# Designing a minibinder against a ferritin-like protein

The target is a ferritin-like diiron domain-containing protein from Gammaproteobacteria.

Target sequence: MNTTFKTLENLLHNAIDIHHRAGLLYRSLATSTTDERCHMLLDEMAGKEDQMATLIKEFAERAQPRILNTYLQYTLEENPEDVIAAAAPEGAVTITEIGELGQKLHSYQIGLMEGALREVASGEACELLQDILQLEKAEGRAFTRRADSVYGM

Starting binder: MEFLEELKEEFDDILDELVDEHDFDDEEKENFDFLKDIFKDLIENADDEEDEEDLREFFEFAISFFRVVFPYDYEEAVERLERLADRLFEALRR

The predicted pose of the binder on its target:
């Protein structure tokens, strides 16, 4: 059974939760790795996921209730728990696998926002979703540049 | 290169001044620090059309974020961001 969002608020809470769960996954991997570079990268990724969750939460908390209650009929093609479970690596992780994991979860978040934009009719709701999509894209590209520069990815 | 470092410092200064002028809590201050981190990573060695597009998307978000956190007095703060963005994009075209 695939998740369906009825309001913009439901969608945003889910997006925040995905970032939180991604952060938990990265911390779990960081505590189990003995490779110092992998540990540093995973800690950094977990921190950025927490920062994304906090920033989106701030944006949502300041939005007018009327916008948050915008009706949305959006059913996911893949539930976030299935994507996170399928993306989680088995055993010891390499720096390349960590980068691929980050990209996969980031792409899922982008797809979530883009899908929601296709279903929303309200201009104000579209603006909010577009702002969050821009944030997701900007952070993802910033991370890609940093990962390439610092970790050779 | 030297010019891009000046813009990075200017962005940090804009955000620091706004934070000092307002009564933000620790979580809200962390959001501004995160914006600094994003901009720093995007502008480092920026030189092509793809890098320019990434920065445009970032500034569109940053302006919207300012409207959210400064609901009554955001115009001056946004004007400062827009001037910085104009200088950045002019430099990238050269």
């Amino acid at each position: 059974m695939n998740t369906t969002f009825k309001t913009l608020e439901n969608l945003l809470h889910n997006a925040i939760d995905i970032h939180h769960r991604a952060g938990l996954l990265y911390r779990s991997l960081a505590t189990s790795t003995t490779d110092e570079r992998c540990h540093m990268l995973l800690d950094e990724m977990a921190g950025k996921e927490d920062q994304m969750a906090t920033l989106i939460k701030e944006f949502a908390e300041r939005a007018q209730p009327r916008i948050l209650n915008t009706y949305l009929q959006y059913t996911l093609e893949e539930n976030p728990e299935d994507v996170i479970a399928a993306a989680a690596p088995e055993g010891a992780v390499t720096i390349t696998e960590i980068g691929e994991l980050g990209q996969k979860l980031h792409s899922y978040q982008i797809g979530l926002m883009e899908g929601a934009l296709r279903e929303v009719a309200s201009g104000e709701a579209c603006e909010l979703l577009q702002d969050i999509l821009q944030l997701e894209k900007a952070e993802g590209r910033a991370f890609t540049r940093r990962a390439d520069s610092v970790y050779g990815m | 290169m030297e010019f891009l470092e000046e813009l990075k410092e200017e962005f940090d200064d804009i955000l620091d001044e706004l934070v000092d002028e307002h009564d933000f809590d620790d979580e809200e201050k962390e959001n501004f620090d995160f914006l600094k981190d994003i901009f720093k990573d995007l502008i480092e060695n920026a030189d092509d059309e793809e890098d320019e597009e990434d920065l445009r998307e970032f500034f569109e978000f940053a302006i919207s974020f300012f409207r959210v956190v400064f609901p009554y007095d955001y115009e001056e703060a946004v004007e400062r961001l827009e001037r910085l963005a104009d200088r950045l994009f002019e430099a990238l075209r050269r």

All structures here, and all verdicts on whether binding rises, falls or holds, are computed rather than measured.

## Mutant 1

Problem: Binder N31 touches target T54 and L55, F34 lies against target Q51, M52, L55 and E139, and S64 meets target F59 and D131. Is predicted binding enhanced by N31S+F34Y+S64N?

Solution: No, greatly diminished. Y34 adds a hydrogen bond to target E139, but S31 loses one to the target's L55 backbone and N64 leaves target F59. These losses may outweigh the gain. The starting binder remains the parent sequence.

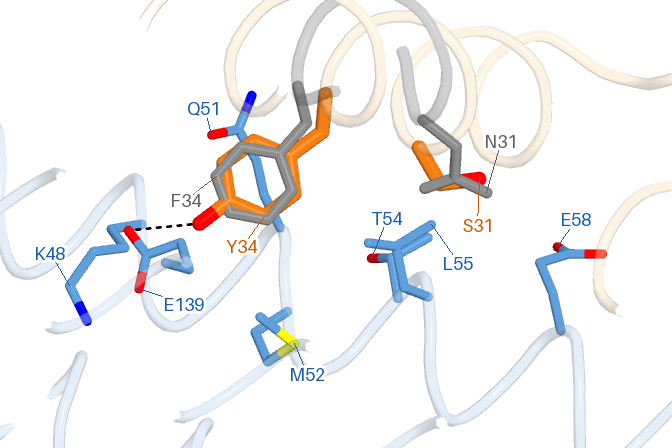
F34Y and N31S near target Q51, T54, L55 and E139, with old side chains gray, new ones orange and target residues blue. Each close-up shows one of several predicted models, with close polar atoms joined by dashes; the description keeps to bonds found in a majority of the models.

## Mutant 2

Problem: Binder F34 spans four target residues, while N45 only grazes target R145. Is F34M+N45S likely to strengthen binding?

Solution: No, it probably weakens it greatly. S45 hydrogen-bonds to target R145, but M34 loses target M52, L55 and E139. A flexible chain may cover this patch less well than a flat ring.

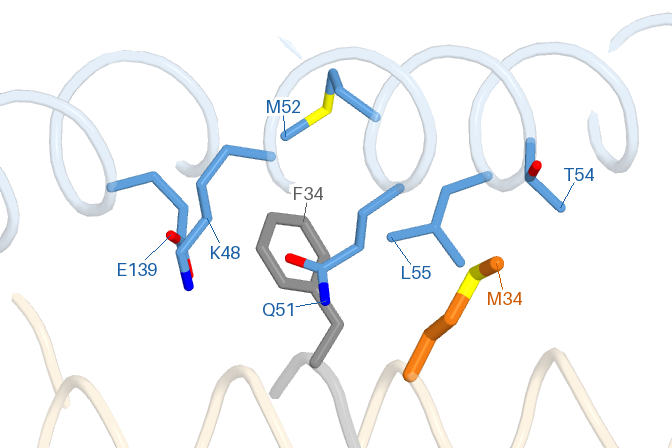
F34M near target Q51, M52, L55 and E139.

## Mutant 3

Problem: Binder F58 rests on target A138, and R67 has no steady contact. Is predicted binding gained or reduced with F58Y+R67V?

Solution: Sharply reduced. The binder docks differently, with V67 against target Q51 and Y58 away from target A138. The added hydroxyl may suit that small nonpolar site poorly.

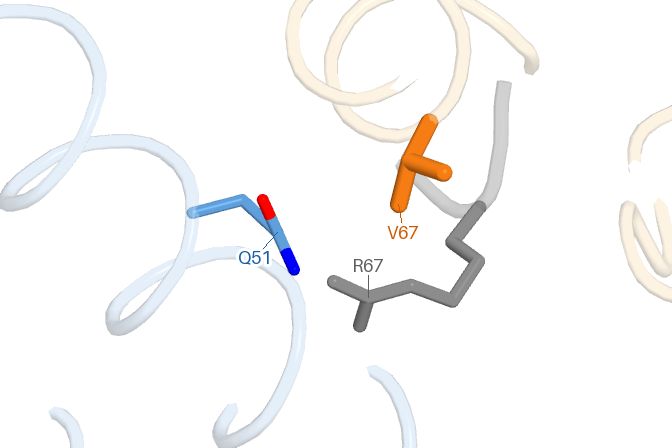
R67V near target Q51, with the old binder laid onto the new pose.

## Mutant 4

Problem: Binder L42 contacts target R141, A142 and R145, and V68 contacts target F59 and R62. Does L42I+V68W enhance predicted binding?

Solution: No, it falls steeply. No reliable pose emerges, so contacts cannot explain why. Isoleucine's earlier branch or tryptophan's bulk could spoil the fit.

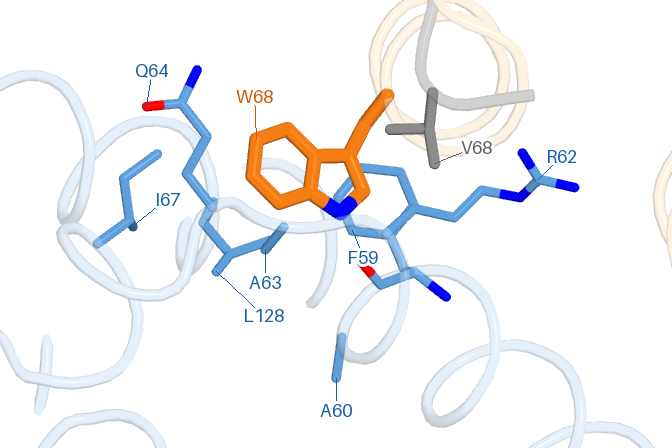
V68W near target F59 and R62, with the mutant laid onto the earlier design's pose.

## Mutant 5

Problem: Binder N45 skims target R145, S64 meets target F59 and D131, and V69 touches target R62. Is N45D+S64K+V69D likely to strengthen binding?

Solution: No, it is probably much weaker. K64 forms a salt bridge with target D131 and D69 reaches target F59, but binder V68 loses its contacts and F61 leaves target L55. New charges may disturb this nonpolar packing.

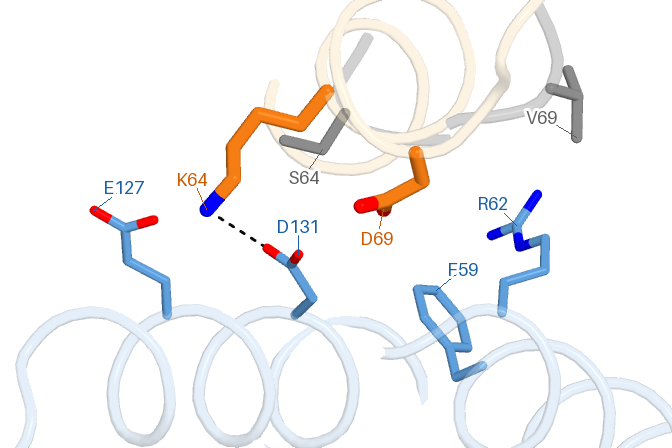
V69D and S64K near target F59, R62 and D131, with the old binder laid onto the new pose.

## Mutant 6

Problem: Binder N31 and F34 both touch target L55, and D41 contacts target A142, R145 and R146. Is predicted binding gained or reduced with N31K+F34Y+D41E?

Solution: Greatly reduced. Y34 hydrogen-bonds to target E139 and E41 forms a salt bridge with target R146, yet binder K31 and F61 both lose target L55. As in mutant 1, new polar bonds seem not to repay a disturbed fit.

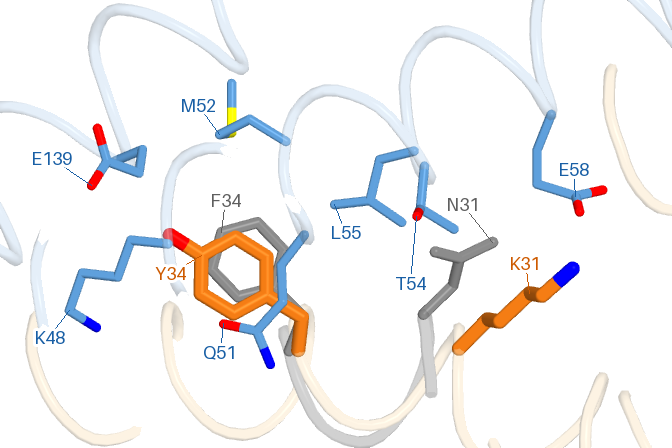
F34Y and N31K near target Q51, T54, L55 and E139.

## Mutant 7

Problem: Binder E57 forms a salt bridge with target R141, and V69 touches target R62. Is predicted binding enhanced by E57P+V69A?

Solution: No, severely diminished. The pose changes, placing P57 against target Q134, L135 and A138. Proline removes the charge and may bend the binder's third helix.

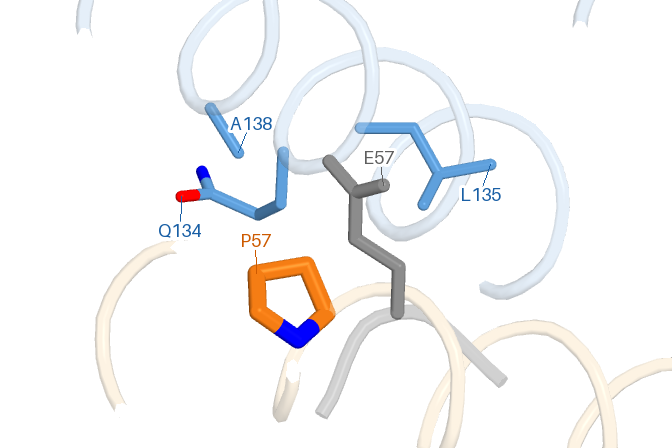
E57P near target Q134, L135 and A138, with the old binder laid onto the new pose.

## Mutant 8

Problem: Binder L42 sits against target R141 and A142, F58 against target A138, and V68 against target F59 and R62. Is L42F+F58Y+V68E likely to strengthen binding?

Solution: No, it probably weakens it greatly. Docking is too uncertain to give contacts. Larger side chains may crowd the target's two alanines.

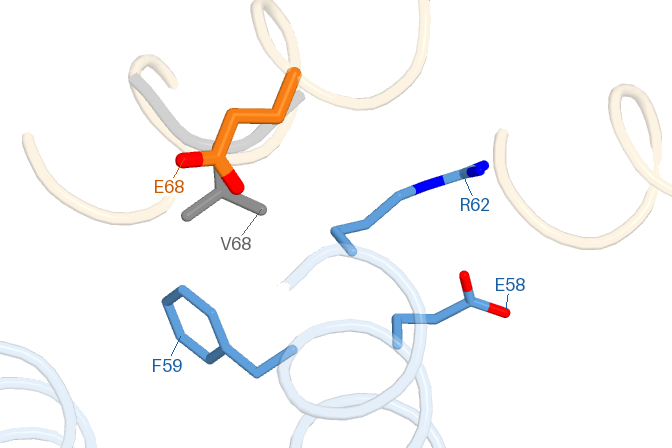
V68E near target E58, F59 and R62.

## Mutant 9

Problem: Binder E28 forms a salt bridge with target R62 but lies near the like-charged target E58. Binder N45 brushes target R145. Is predicted binding gained or reduced with E28F+N45D?

Solution: Reduced. F28 and D45 hardly reach the target, and binder V68 loses target R62. The salt bridge may be worth more than relief from repulsion.

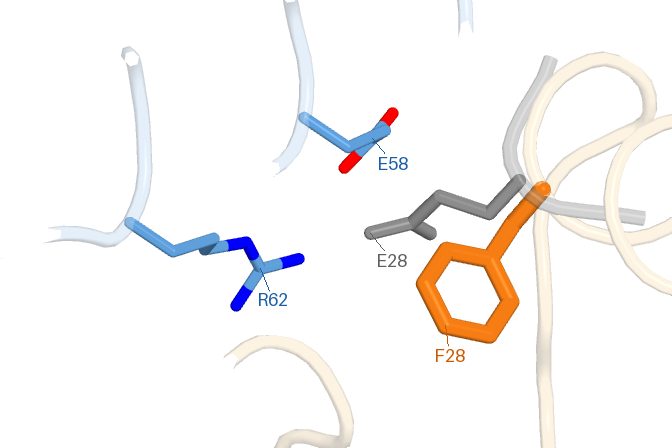
E28F near target E58 and R62.

## Mutant 10

Problem: Binder N45, in a loop, grazes target R145, and E60 hydrogen-bonds to target Q134. Does N45G+E60G enhance predicted binding?

Solution: Yes, it does. Neither glycine makes much contact, but binder F61 gains a backbone hydrogen bond to target Q134. Trimming E60 may allow a closer approach, or G45 may ease the turn. This mutant becomes the parent sequence.

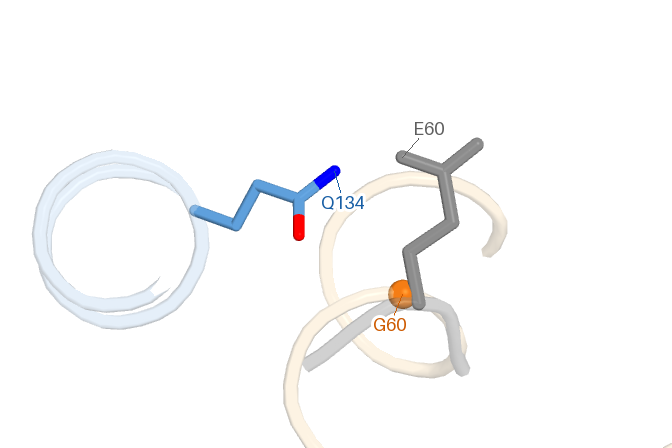
E60G near target Q134.

## Mutant 11

Problem: Binder L55 has no steady contact, V68 meets target F59 and R62, and V69 now only skims target E58 and R62. Is L55I+V68S+V69L likely to strengthen binding?

Solution: No, probably neutral. S68 keeps target F59 and hydrogen-bonds to target R62, which L69 also touches. A small polar residue seems tolerated at 68, but the parent sequence stays.

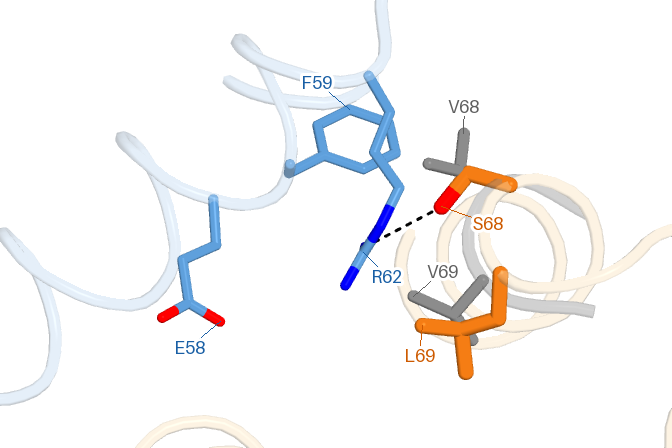
V68S and V69L near target E58, F59 and R62.

## Mutant 12

Problem: Binder M1 has no steady contact, E27 touches target T54, and V68 meets target F59 and R62. Is predicted binding gained or reduced with M1S+E27T+V68S?

Solution: Gained. T27 lies against target E58, S68 keeps both partners, and binder L42 reaches target A138. Binder E28 no longer sits close to target E58, so less repulsion may help. V68S also appears in the neutral mutant 11, and no single swap can take the credit. All three join the parent sequence.

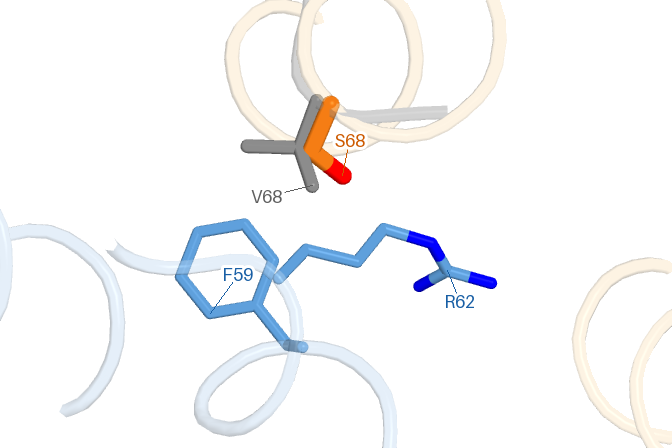
V68S near target F59 and R62.

## Mutant 13

Problem: Binder D54 forms a salt bridge with target R141, and F65 rests on target L55. Is predicted binding enhanced by D54E+F65D?

Solution: No, greatly diminished. E54 keeps its salt bridge, while D65 abandons target L55 for one with target R62, and binder S68 leaves target F59. Lost hydrophobic cover is the likelier cause.

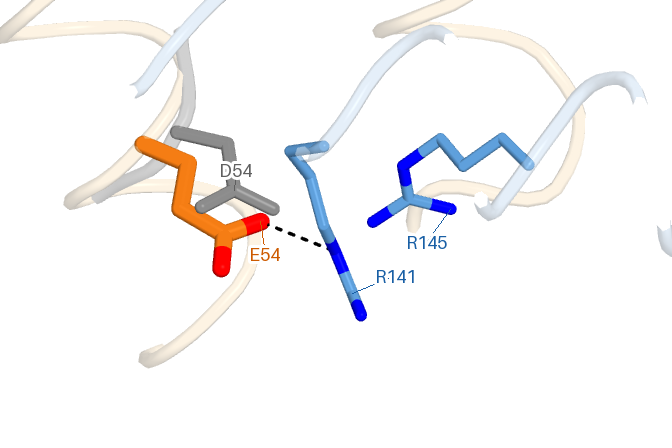
D54E near target R141 and R145.

## Mutant 14

Problem: Binder L42 contacts target A138, R141, A142 and R145, while V69 brushes target R62. Is L42V+V69E likely to strengthen binding?

Solution: No, it is probably far weaker. As with both earlier L42 swaps, no dependable pose appears. Leucine's shape may matter, though it is never changed alone.

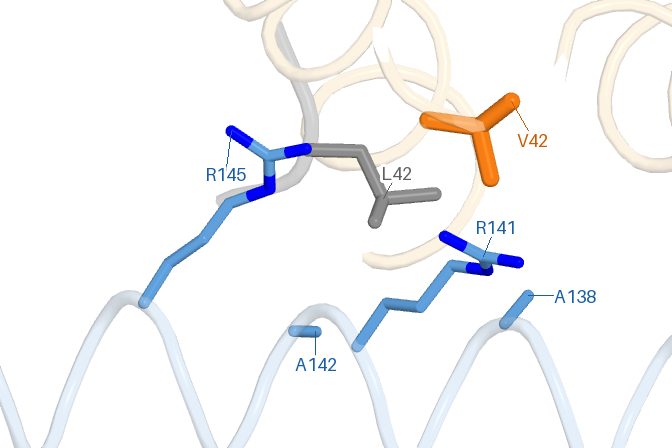
L42V near target A138, R141, A142 and R145.

## Mutant 15

Problem: Binder F32 has no steady contact, E57 now grazes target Q134 and K137, and S68 meets target F59 and R62. Is predicted binding gained or reduced with F32L+E57D+S68T?

Solution: Reduced. D57 engages its two partners more closely, T68 keeps both of its own, and binder F65 replaces S64 against target F59. These contacts do not readily explain the drop.

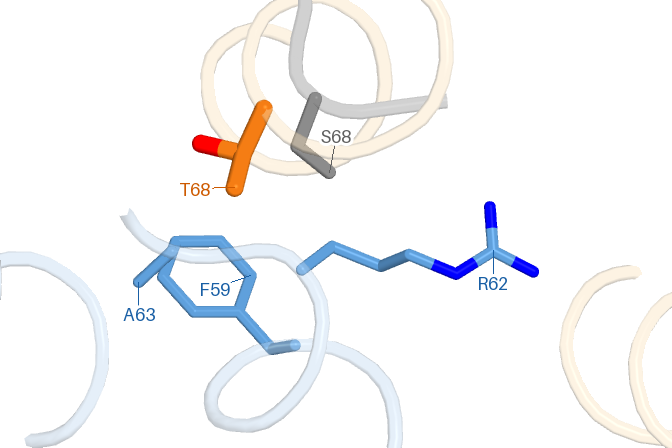
S68T near target F59, R62 and A63.

## What this target wants

The best design is mutant 12, which carries M1S+E27T+N45G+E60G+V68S and is predicted to bind better than the starting binder.

Final binder: SEFLEELKEEFDDILDELVDEHDFDDTEKENFDFLKDIFKDLIEGADDEEDEEDLREFFGFAISFFRSVFPYDYEEAVERLERLADRLFEALRR

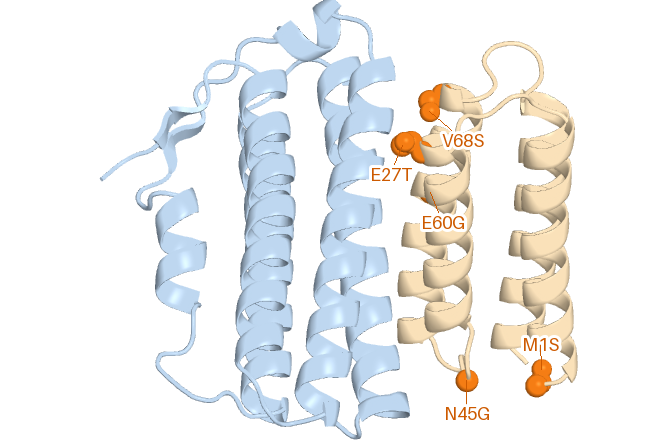
The final complex, with the target pale blue, the binder pale orange and side chains that differ from the start as orange spheres.

The predictions favor keeping a hydrophobic center: binder F34, F61 and F65 around target L55, and binder I38, L42 and F58 around target A138. They also favor acidic partners for the target's arginines, with binder E28 facing R62, E50 and D54 facing R141, and D51 facing R145. Short polar residues suit binder positions 31 and 64, and the preferred design has threonine at 27, glycine at 45 and 60, and serine at 68.

Because swaps always come in groups, lessons about single positions are inferences. The predictions argue against reshaping L42, adding hydroxyls to F34 or F58, putting proline at 57, and trading nonpolar packing for new charges.